Biochemist: The target is a Big-1 domain-containing protein from Planctomycetota: MKLVNRKSMFFYLMCIGILFMNSCAQTPPYGEAIKIIVTPHKLSICSGSEDTIFVKLLDKEGGPLFGMEVKAVSTSPTVATVTPGALTDATGKATFTVKGISPGATTIVLSVAGQKATMEVIFIEH

The starting nanobody, numbered sequentially, is: QVQLQESGGGLVQAGGSLRLSCAASGRTFSDYTVGWFRQAPGKEREFVAAISSSGSITNYADSVKGRFTISRDNAKNTVYLQMNSLKPEDTAVYYCAARDQSSYDYKLVYWGQGTQVTVSS

Co-folded model of the target and the binder:
């Protein structure tokens, strides 16, 4: 694990901050950041069980973001699957179903507007 | 900037059906989530249904689930609301609204002018 500080040391800065210069020369296509609130952050489920994740989206000023498509992916879908996408309602809330498949752990990655949030799912057998 | 025009409203007897259309001009709908809202006299505007830009994800208010169906035809740049089993409480002005999924300002939603739906016995 190389925790290289962002002075990155040496050689990456020697590319003359090429990575940073390109990033700085390019304005991201996104506007203001959004807040992604995932409930719950951890979920334990049993075989054949389903449970629900809620995602609340708020803009920078705390306003609920209607009509945003939130995508979800399970990093180990053989452990648990998740609804692949949902739209936020007028309160900014989107709902996803998680279904346990086999014992193990997986991460649900939720993405919207180029931002990501995660939550953990643990499938518990007998 | 996108401009939205609703059509298909009118007078219908209870139990009947109507299909509303929301046509966009100026820009294509293919990048927009589109929703329907309605406002009855003396009441606040309420959410009815929404459909994702691809059409693969829909959301409905509980009061219309099983009776209304939202759909879209991106080739025609149009979103539809099929309203079946209409009830007098469905009487309202229906508004189409569109949001670009890349927009982060909750206030940046484009609205149509509205179309009246009246359900009588």
């Amino acid at each position: 694990m190389k925790l290289v500080n962002r002075k990155s040391m040496f050689f990456y800065l020697m590319c003359i901050g090429i990575l940073f210069m390109n990033s700085c020369a390019q304005t991201p296509p996104y506007g203001e950041a959004i807040k992604i609130i995932v409930t719950p952050h951890k979920l334990s489920i049993c075989s054949g069980s389903e449970d629900t994740i809620f995602v609340k989206l708020l803009d920078k000023e705390g306003g609920p973001l209607f009509g945003m498509e939130v995508k979800a992916v399970s990093t180990s879908p053989t452990v648990a699957t998740v609804t692949p996408g949902a739209l936020t309602d007028a309160t900014g809330k989107a709902t996803f179903t998680v279904k346990g498949i086999s014992p193990g752990a997986t991460t649900i990655v939720l993405s919207v507007a180029g931002q990501k949030a995660t939550m953990e799912v643990i499938f518990i057998e007998h | 900037q996108v401009q939205l025009q609703e059509s298909g409203g009118g007078l219908v007897q209870a139990g009947g059906s109507l299909r509303l259309s929301c046509a966009a001009s100026g820009r294509t709908f293919s990048d927009y989530t589109v929703g329907w809202f309605r406002q009855a006299p003396g009441k606040e505007r309420e959410f009815v249904a929404a459909i994702s830009s691809s059409g693969s994800i829909t959301n409905y208010a509980d009061s219309v689930k099983g009776r209304f169906t939202i759909s879209r035809d991106n080739a025609k740049n149009t979103v539809y609301l099929q309203m079946n089993s209409l009830k007098p409480e469905d009487t309202a002005v229906y508004y189409c609204a569109a949001r670009d999924q890349s927009s982060y300002d909750y206030k940046l939603v484009y609205w149509g002018q509205g179309t009246q739906v009246t359900v009588s016995s």

Structural biologist: All structures and binding effects here are computed, and would take experiments to confirm.

Biochemist: Which direction does predicted binding move with I57->N/Y104->N?

Structural biologist: Nowhere much, so the starting design remains the reference, our best so far. In CDR2, I57 rests against the target's G85, A86 and L87; asparagine keeps only L87 but hydrogen-bonds to target E69. In CDR3, N104 sits against target Y30 and G31, which tyrosine only grazes. Gains and losses may cancel.

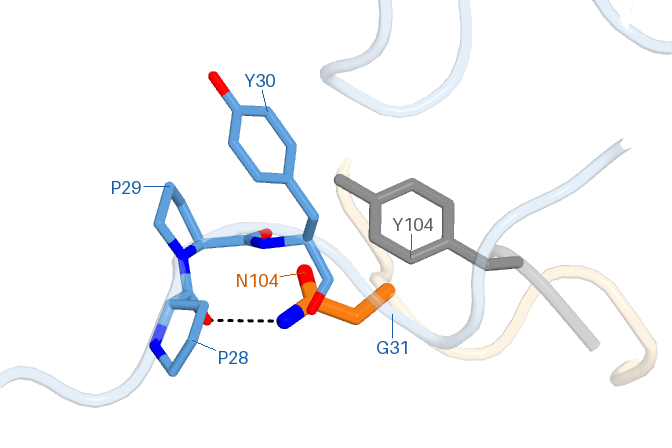
Y104->N near target Y30 and G31, with the old binder overlaid on the new pose, the old side chain gray, the new orange and target residues blue. Dashes in these pictures mark polar contacts in a single prediction; only those that persist from model to model count as bonds in the text.

Biochemist: What's the predicted effect of I57->Q/R99->G on binding?

Structural biologist: Strongly negative. The variant has no reliable pose, so its contacts can't be read. Originally, R99 in CDR3 hydrogen-bonds to the backbone of target F66 and lies against M68. Glycine has no side chain to do that, though losing isoleucine at 57 could also contribute.

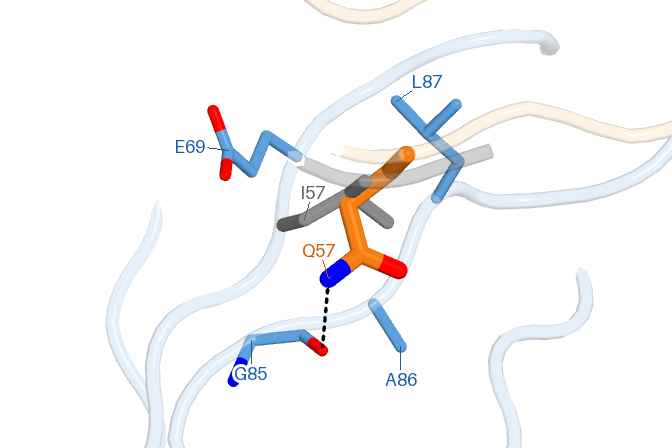
I57->Q with target E69, G85, A86 and L87.

Biochemist: Is Y104->G a predicted upgrade or downgrade?

Structural biologist: Neither; a sideways move. Glycine just brushes target P29. As the pose shifts, the binder's Y106 reaches target E32 and its F47 leaves target F66. The ring at 104 apparently contributes little, and the reference stands.

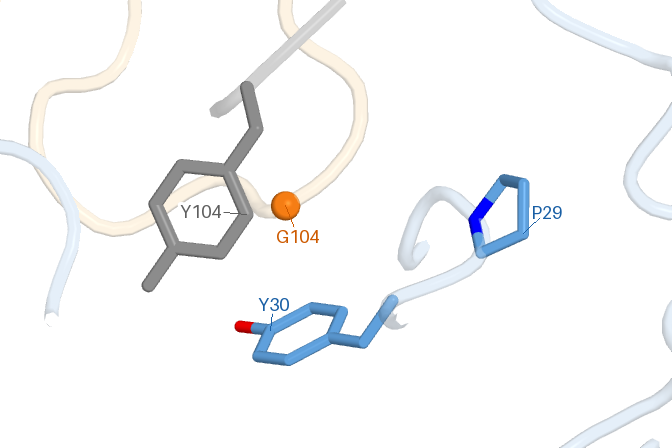
Y104->G near target P29 and Y30, with the old binder overlaid.

Biochemist: Is N59->L bad news for modelled binding?

Structural biologist: No, good news: it rises, and this becomes the reference. Asparagine in CDR2 only skims the target's L87, T88 and D89, whereas leucine settles against D89. The pose adjusts, and binder Y106 gains a hydrogen bond to the backbone of target E32. Closer nonpolar packing along that strand probably helps.

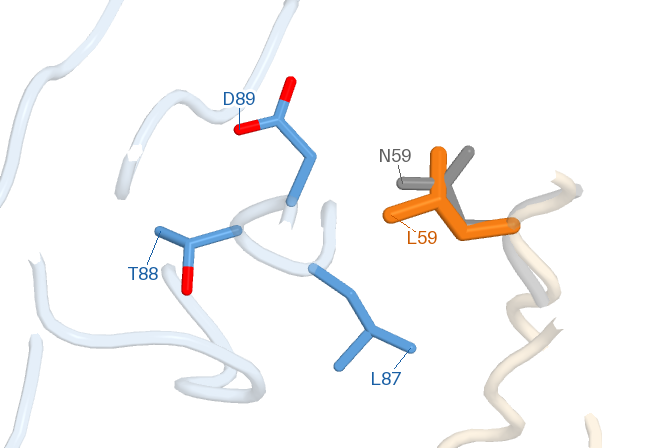
N59->L beside target L87, T88 and D89.

Biochemist: Which way does computed binding go with I57->V?

Structural biologist: Downward. Valine, one carbon shorter, keeps target A86 and L87 but misses G85. The pose moves, and binder Y106 loses its new hydrogen bond. Isoleucine's extra reach seems useful over these small residues.

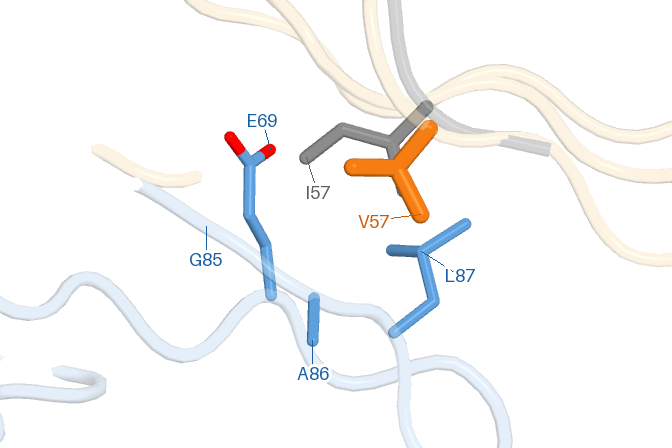
I57->V with target G85, A86 and L87.

Biochemist: What's the expected effect of T33->M/I57->P?

Structural biologist: Negative. In CDR1, methionine still touches target G67 but lacks threonine's hydroxyl and loses the hydrogen bond to its backbone. Proline keeps isoleucine's partners and adds target E69. In the shifted pose, binder R99 bonds to G67 but leaves M68, while binder A50 and S52 lose packing. Either mutation could be responsible.

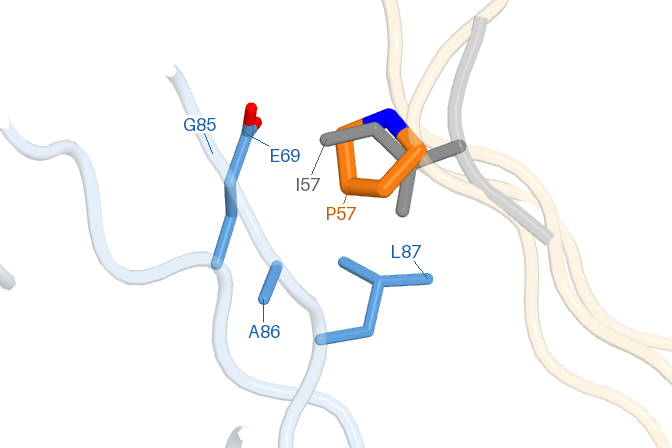
I57->P with target E69, G85, A86 and L87.

Biochemist: For predicted binding, is T33->S/S52->N an upgrade or a downgrade?

Structural biologist: An upgrade, and the new reference. Serine preserves the bond to target G67. In CDR2, N52 keeps serine's contact with target L87, and its longer amide side chain hydrogen-bonds to E69. That is a plausible gain, but it isn't isolated. CDR3 also resettles: Y104 replaces Y106 against target I34, and Y106 trades its bond to target E32 for one from its own backbone to target D59.

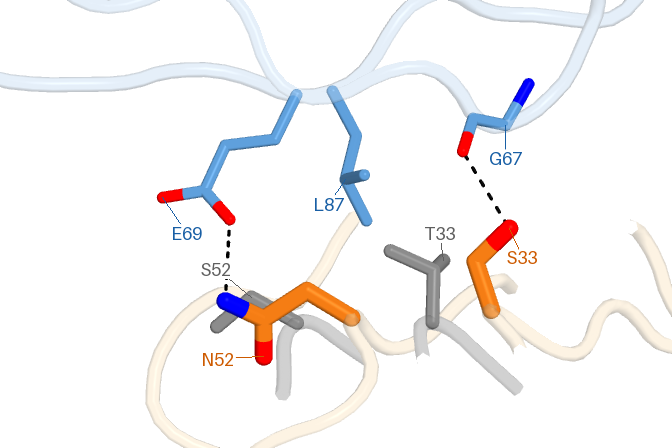
T33->S/S52->N with target G67, E69 and L87.

Biochemist: Does D100->A/Y104->P spell trouble for predicted binding?

Structural biologist: No, binding rises, and both mutations enter the reference. The contacts at these positions don't explain it: D100 has no stable partner, alanine hardly reaches target M68, and proline gives up tyrosine's contacts with target I34 and A113. They may instead reshape CDR3, since binder Y106 now lies against I34 and M68. Binder V109 also meets target F66, as binder F47 and A50 leave it.

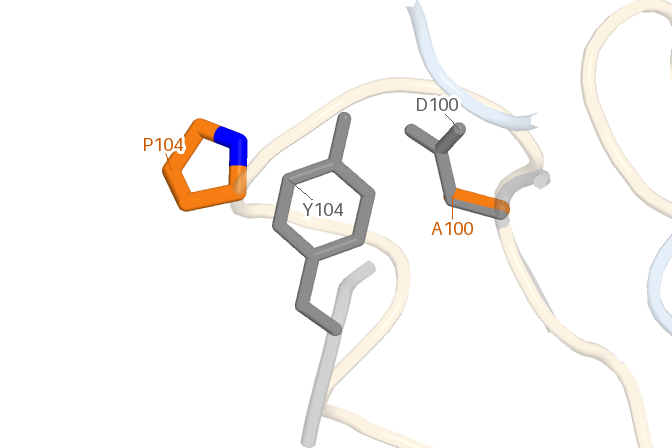
D100->A/Y104->P with the old binder overlaid and no target residue close enough to draw.

Biochemist: Where does modelled binding head with L59->K/Y106->R?

Structural biologist: Sharply downward. Lysine touches target D89 as leucine does, without forming a salt bridge. Arginine does form salt bridges, with the target's D59 and E61, but abandons the nonpolar patch of I34, L65 and M68 that tyrosine covers. Binder D105 also approaches the like-charged target E32. Exposed ion pairs may be poor compensation for buried hydrophobic surface.

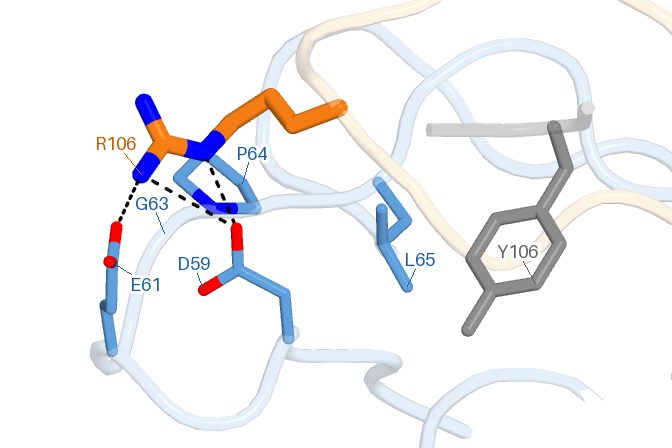
Y106->R near target D59, E61, G63 and L65, with the old binder overlaid.

Biochemist: What's the computed effect of A50->F/I57->W?

Structural biologist: Very negative. A50 in CDR2 scarcely touches target L87, while phenylalanine reaches F66 and G67. Tryptophan keeps target E69, G85 and A86 and gains V70, but loses L87. That loss or the added bulk may matter, but the contacts give no clear answer.

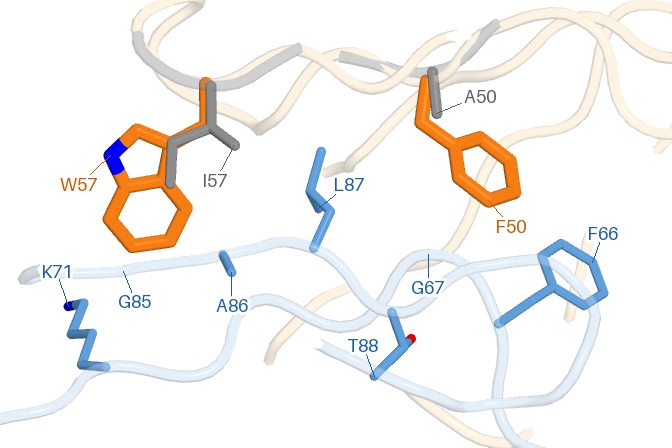
A50->F/I57->W with target F66, G67, G85, A86 and L87.

Biochemist: Is A50->W alone a predicted upgrade or downgrade?

Structural biologist: Neither, and we keep alanine. Tryptophan lies against target F66, G67 and L87 with no clear benefit. Since a large ring fits here, W57 looks the likelier cause of the previous drop.

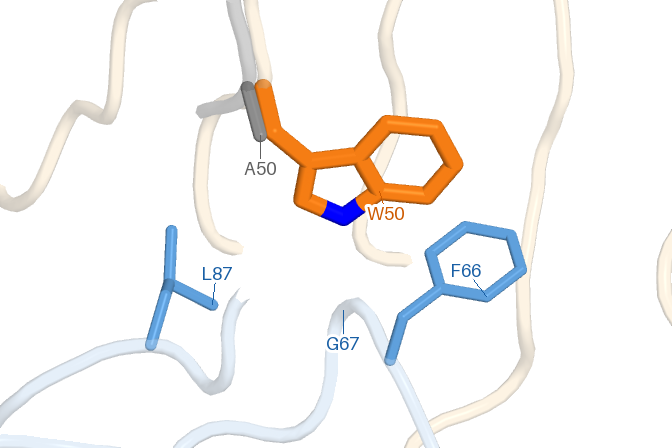
A50->W with target F66, G67 and L87.

Biochemist: Is Q101->P/Y106->L bad news in the predictions?

Structural biologist: Yes, binding suffers. Q101 in CDR3 hydrogen-bonds to the backbone of target G67 and E69; proline cannot donate such bonds and only grazes M68 and A113. Leucine keeps target I34 and L65 but exchanges M68 for A33. A new salt bridge from binder K107 to target E61 evidently doesn't make up the difference.

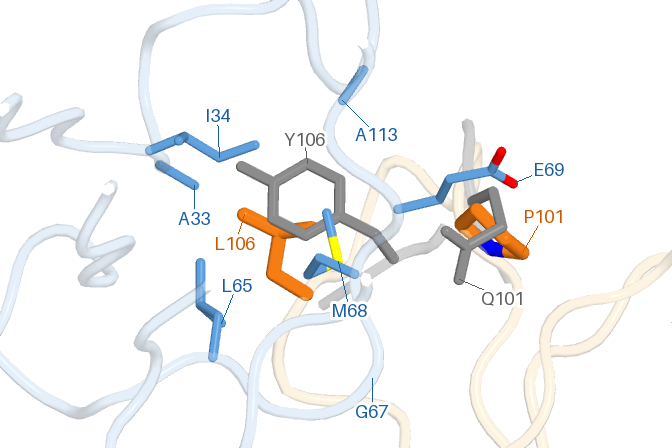
Q101->P/Y106->L with target I34, L65, G67, M68 and E69.

Biochemist: Which direction is binding expected to move with N52->H?

Structural biologist: Downward. Histidine keeps the hydrogen bond to target E69 but loses L87, and binder I57 comes off E69. Binder S53 gains bonds to E69, so the contacts explain this only partly. Asparagine may simply fit better between E69 and L87.

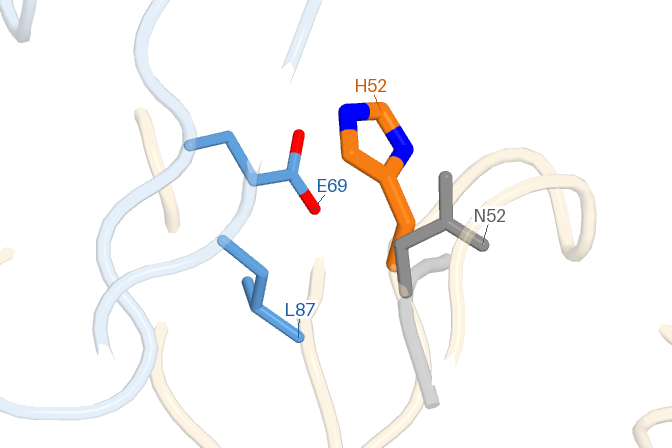
N52->H beside target E69 and L87.

Biochemist: And the predicted effect of Q101->F/Y106->F?

Structural biologist: Heavily negative. F101 finds no lasting partner, so glutamine's backbone bonds vanish. F106 keeps target I34 and M68 but loses L65 as the pose shifts. I suspect position 101, although this pair can't establish that.

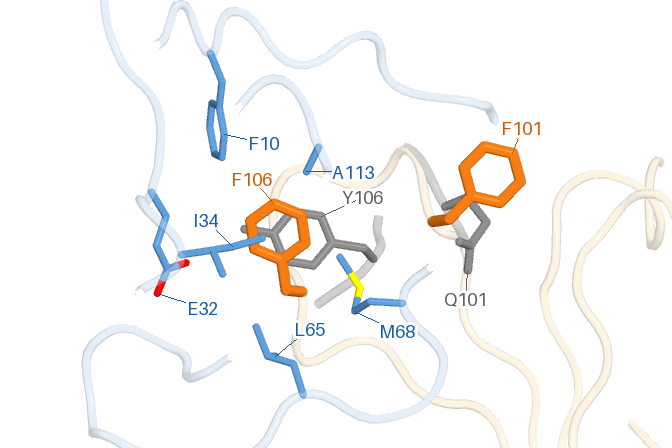
Q101->F/Y106->F near target I34, L65 and M68, with the old binder overlaid.

Biochemist: Is Q101->P by itself an upgrade or a downgrade for modelled binding?

Structural biologist: A large downgrade. The bonds to target G67 and E69 disappear, and proline makes no stable contact. This isolates position 101, and suggests its amide is an anchor, though proline could also distort the loop. The drop is milder alongside L106, perhaps because that variant repositions.

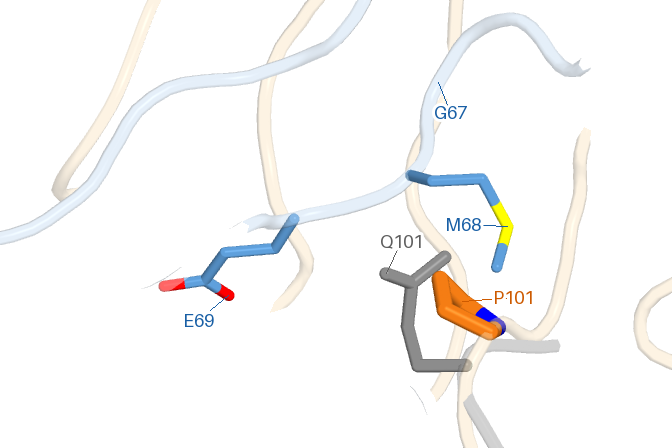
Q101->P with target G67, M68 and E69.

Biochemist: Is S33->D/V109->A bad news for computed binding?

Structural biologist: Yes, very. Aspartate trades serine's bond to target G67 for one to the E69 backbone and touches M68 and L87, but brings its negative charge close to E69's. Binder Q101 loses its G67 bond too. In CDR3, alanine barely reaches target F66, which valine packs against. Both repulsion and lost packing could contribute.

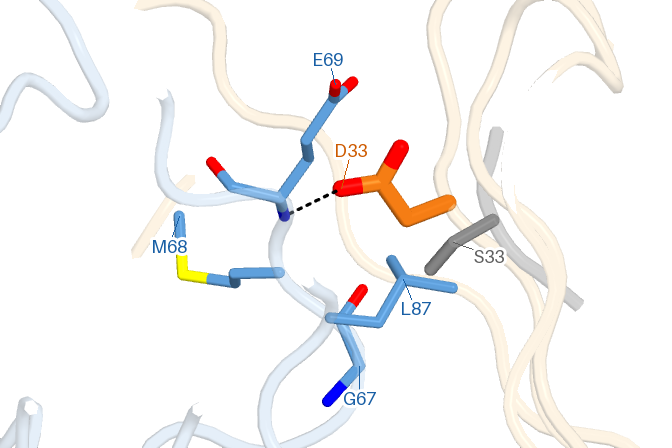
S33->D with target G67, M68, E69 and L87.

Biochemist: Which way does predicted binding move with S33->T/A100->I?

Structural biologist: Downward. Threonine retains the bond to target G67 and adds packing there, while isoleucine loses alanine's faint touch on target M68. The pose shifts, Q101 loses its G67 bond, and binder F47 replaces V109 against target F66. Both side chains branch near the backbone and may nudge CDR3 out of place.

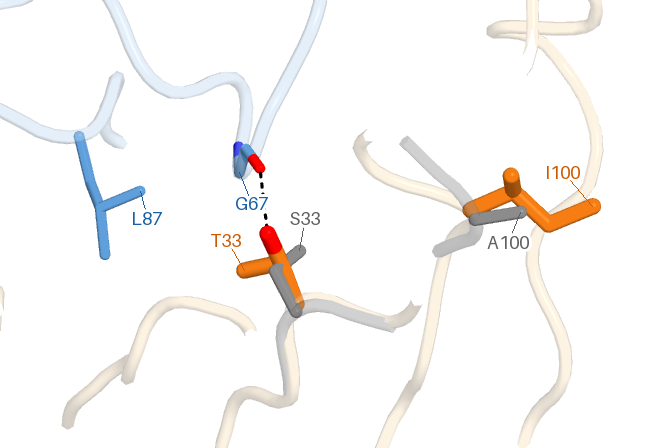
S33->T/A100->I near target G67 and L87, with the old binder overlaid.

Biochemist: Which design is best overall?

Structural biologist: The one carrying T33->S/S52->N/N59->L/D100->A/Y104->P, predicted to bind far better than the start, with a confidently modelled interface: QVQLQESGGGLVQAGGSLRLSCAASGRTFSDYSVGWFRQAPGKEREFVAAINSSGSITLYADSVKGRFTISRDNAKNTVYLQMNSLKPEDTAVYYCAARAQSSPDYKLVYWGQGTQVTVSS

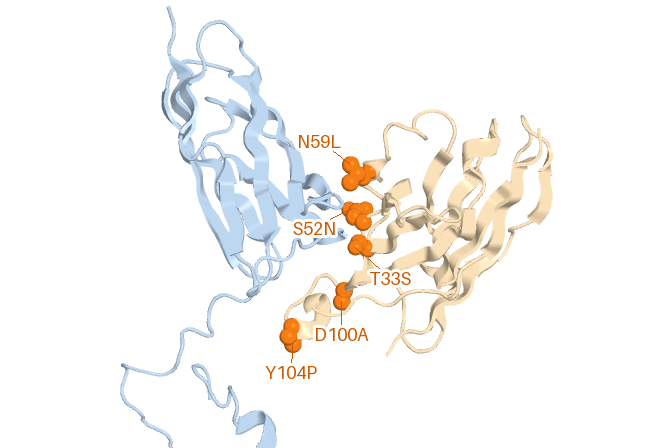
The final complex, with the target pale blue, the binder pale orange and the mutated side chains as orange spheres.

Biochemist: So what does this target want from a binder?

Structural biologist: The predictions favor polar side chains that bond to the exposed backbone from target F66 to E69: binder S33, R99 and especially Q101, with N52 also bonding to E69. Around them, they favor nonpolar packing: I57 over target G85 to L87, L59 against D89, Y106 on I34, L65 and M68, and framework F37 with V109 on F66. Alanine at 100 and proline at 104 seem to help indirectly, as a pair, while position 50 tolerates bulk without reward.

They disfavor removing the amide at 101, shortening 57 to valine and putting histidine at 52. Less certainly, since these come in pairs, they disfavor glycine at 99, tryptophan at 57, an acid at 33 near target E69, and trading the hydrophobic contacts of 106 for salt bridges.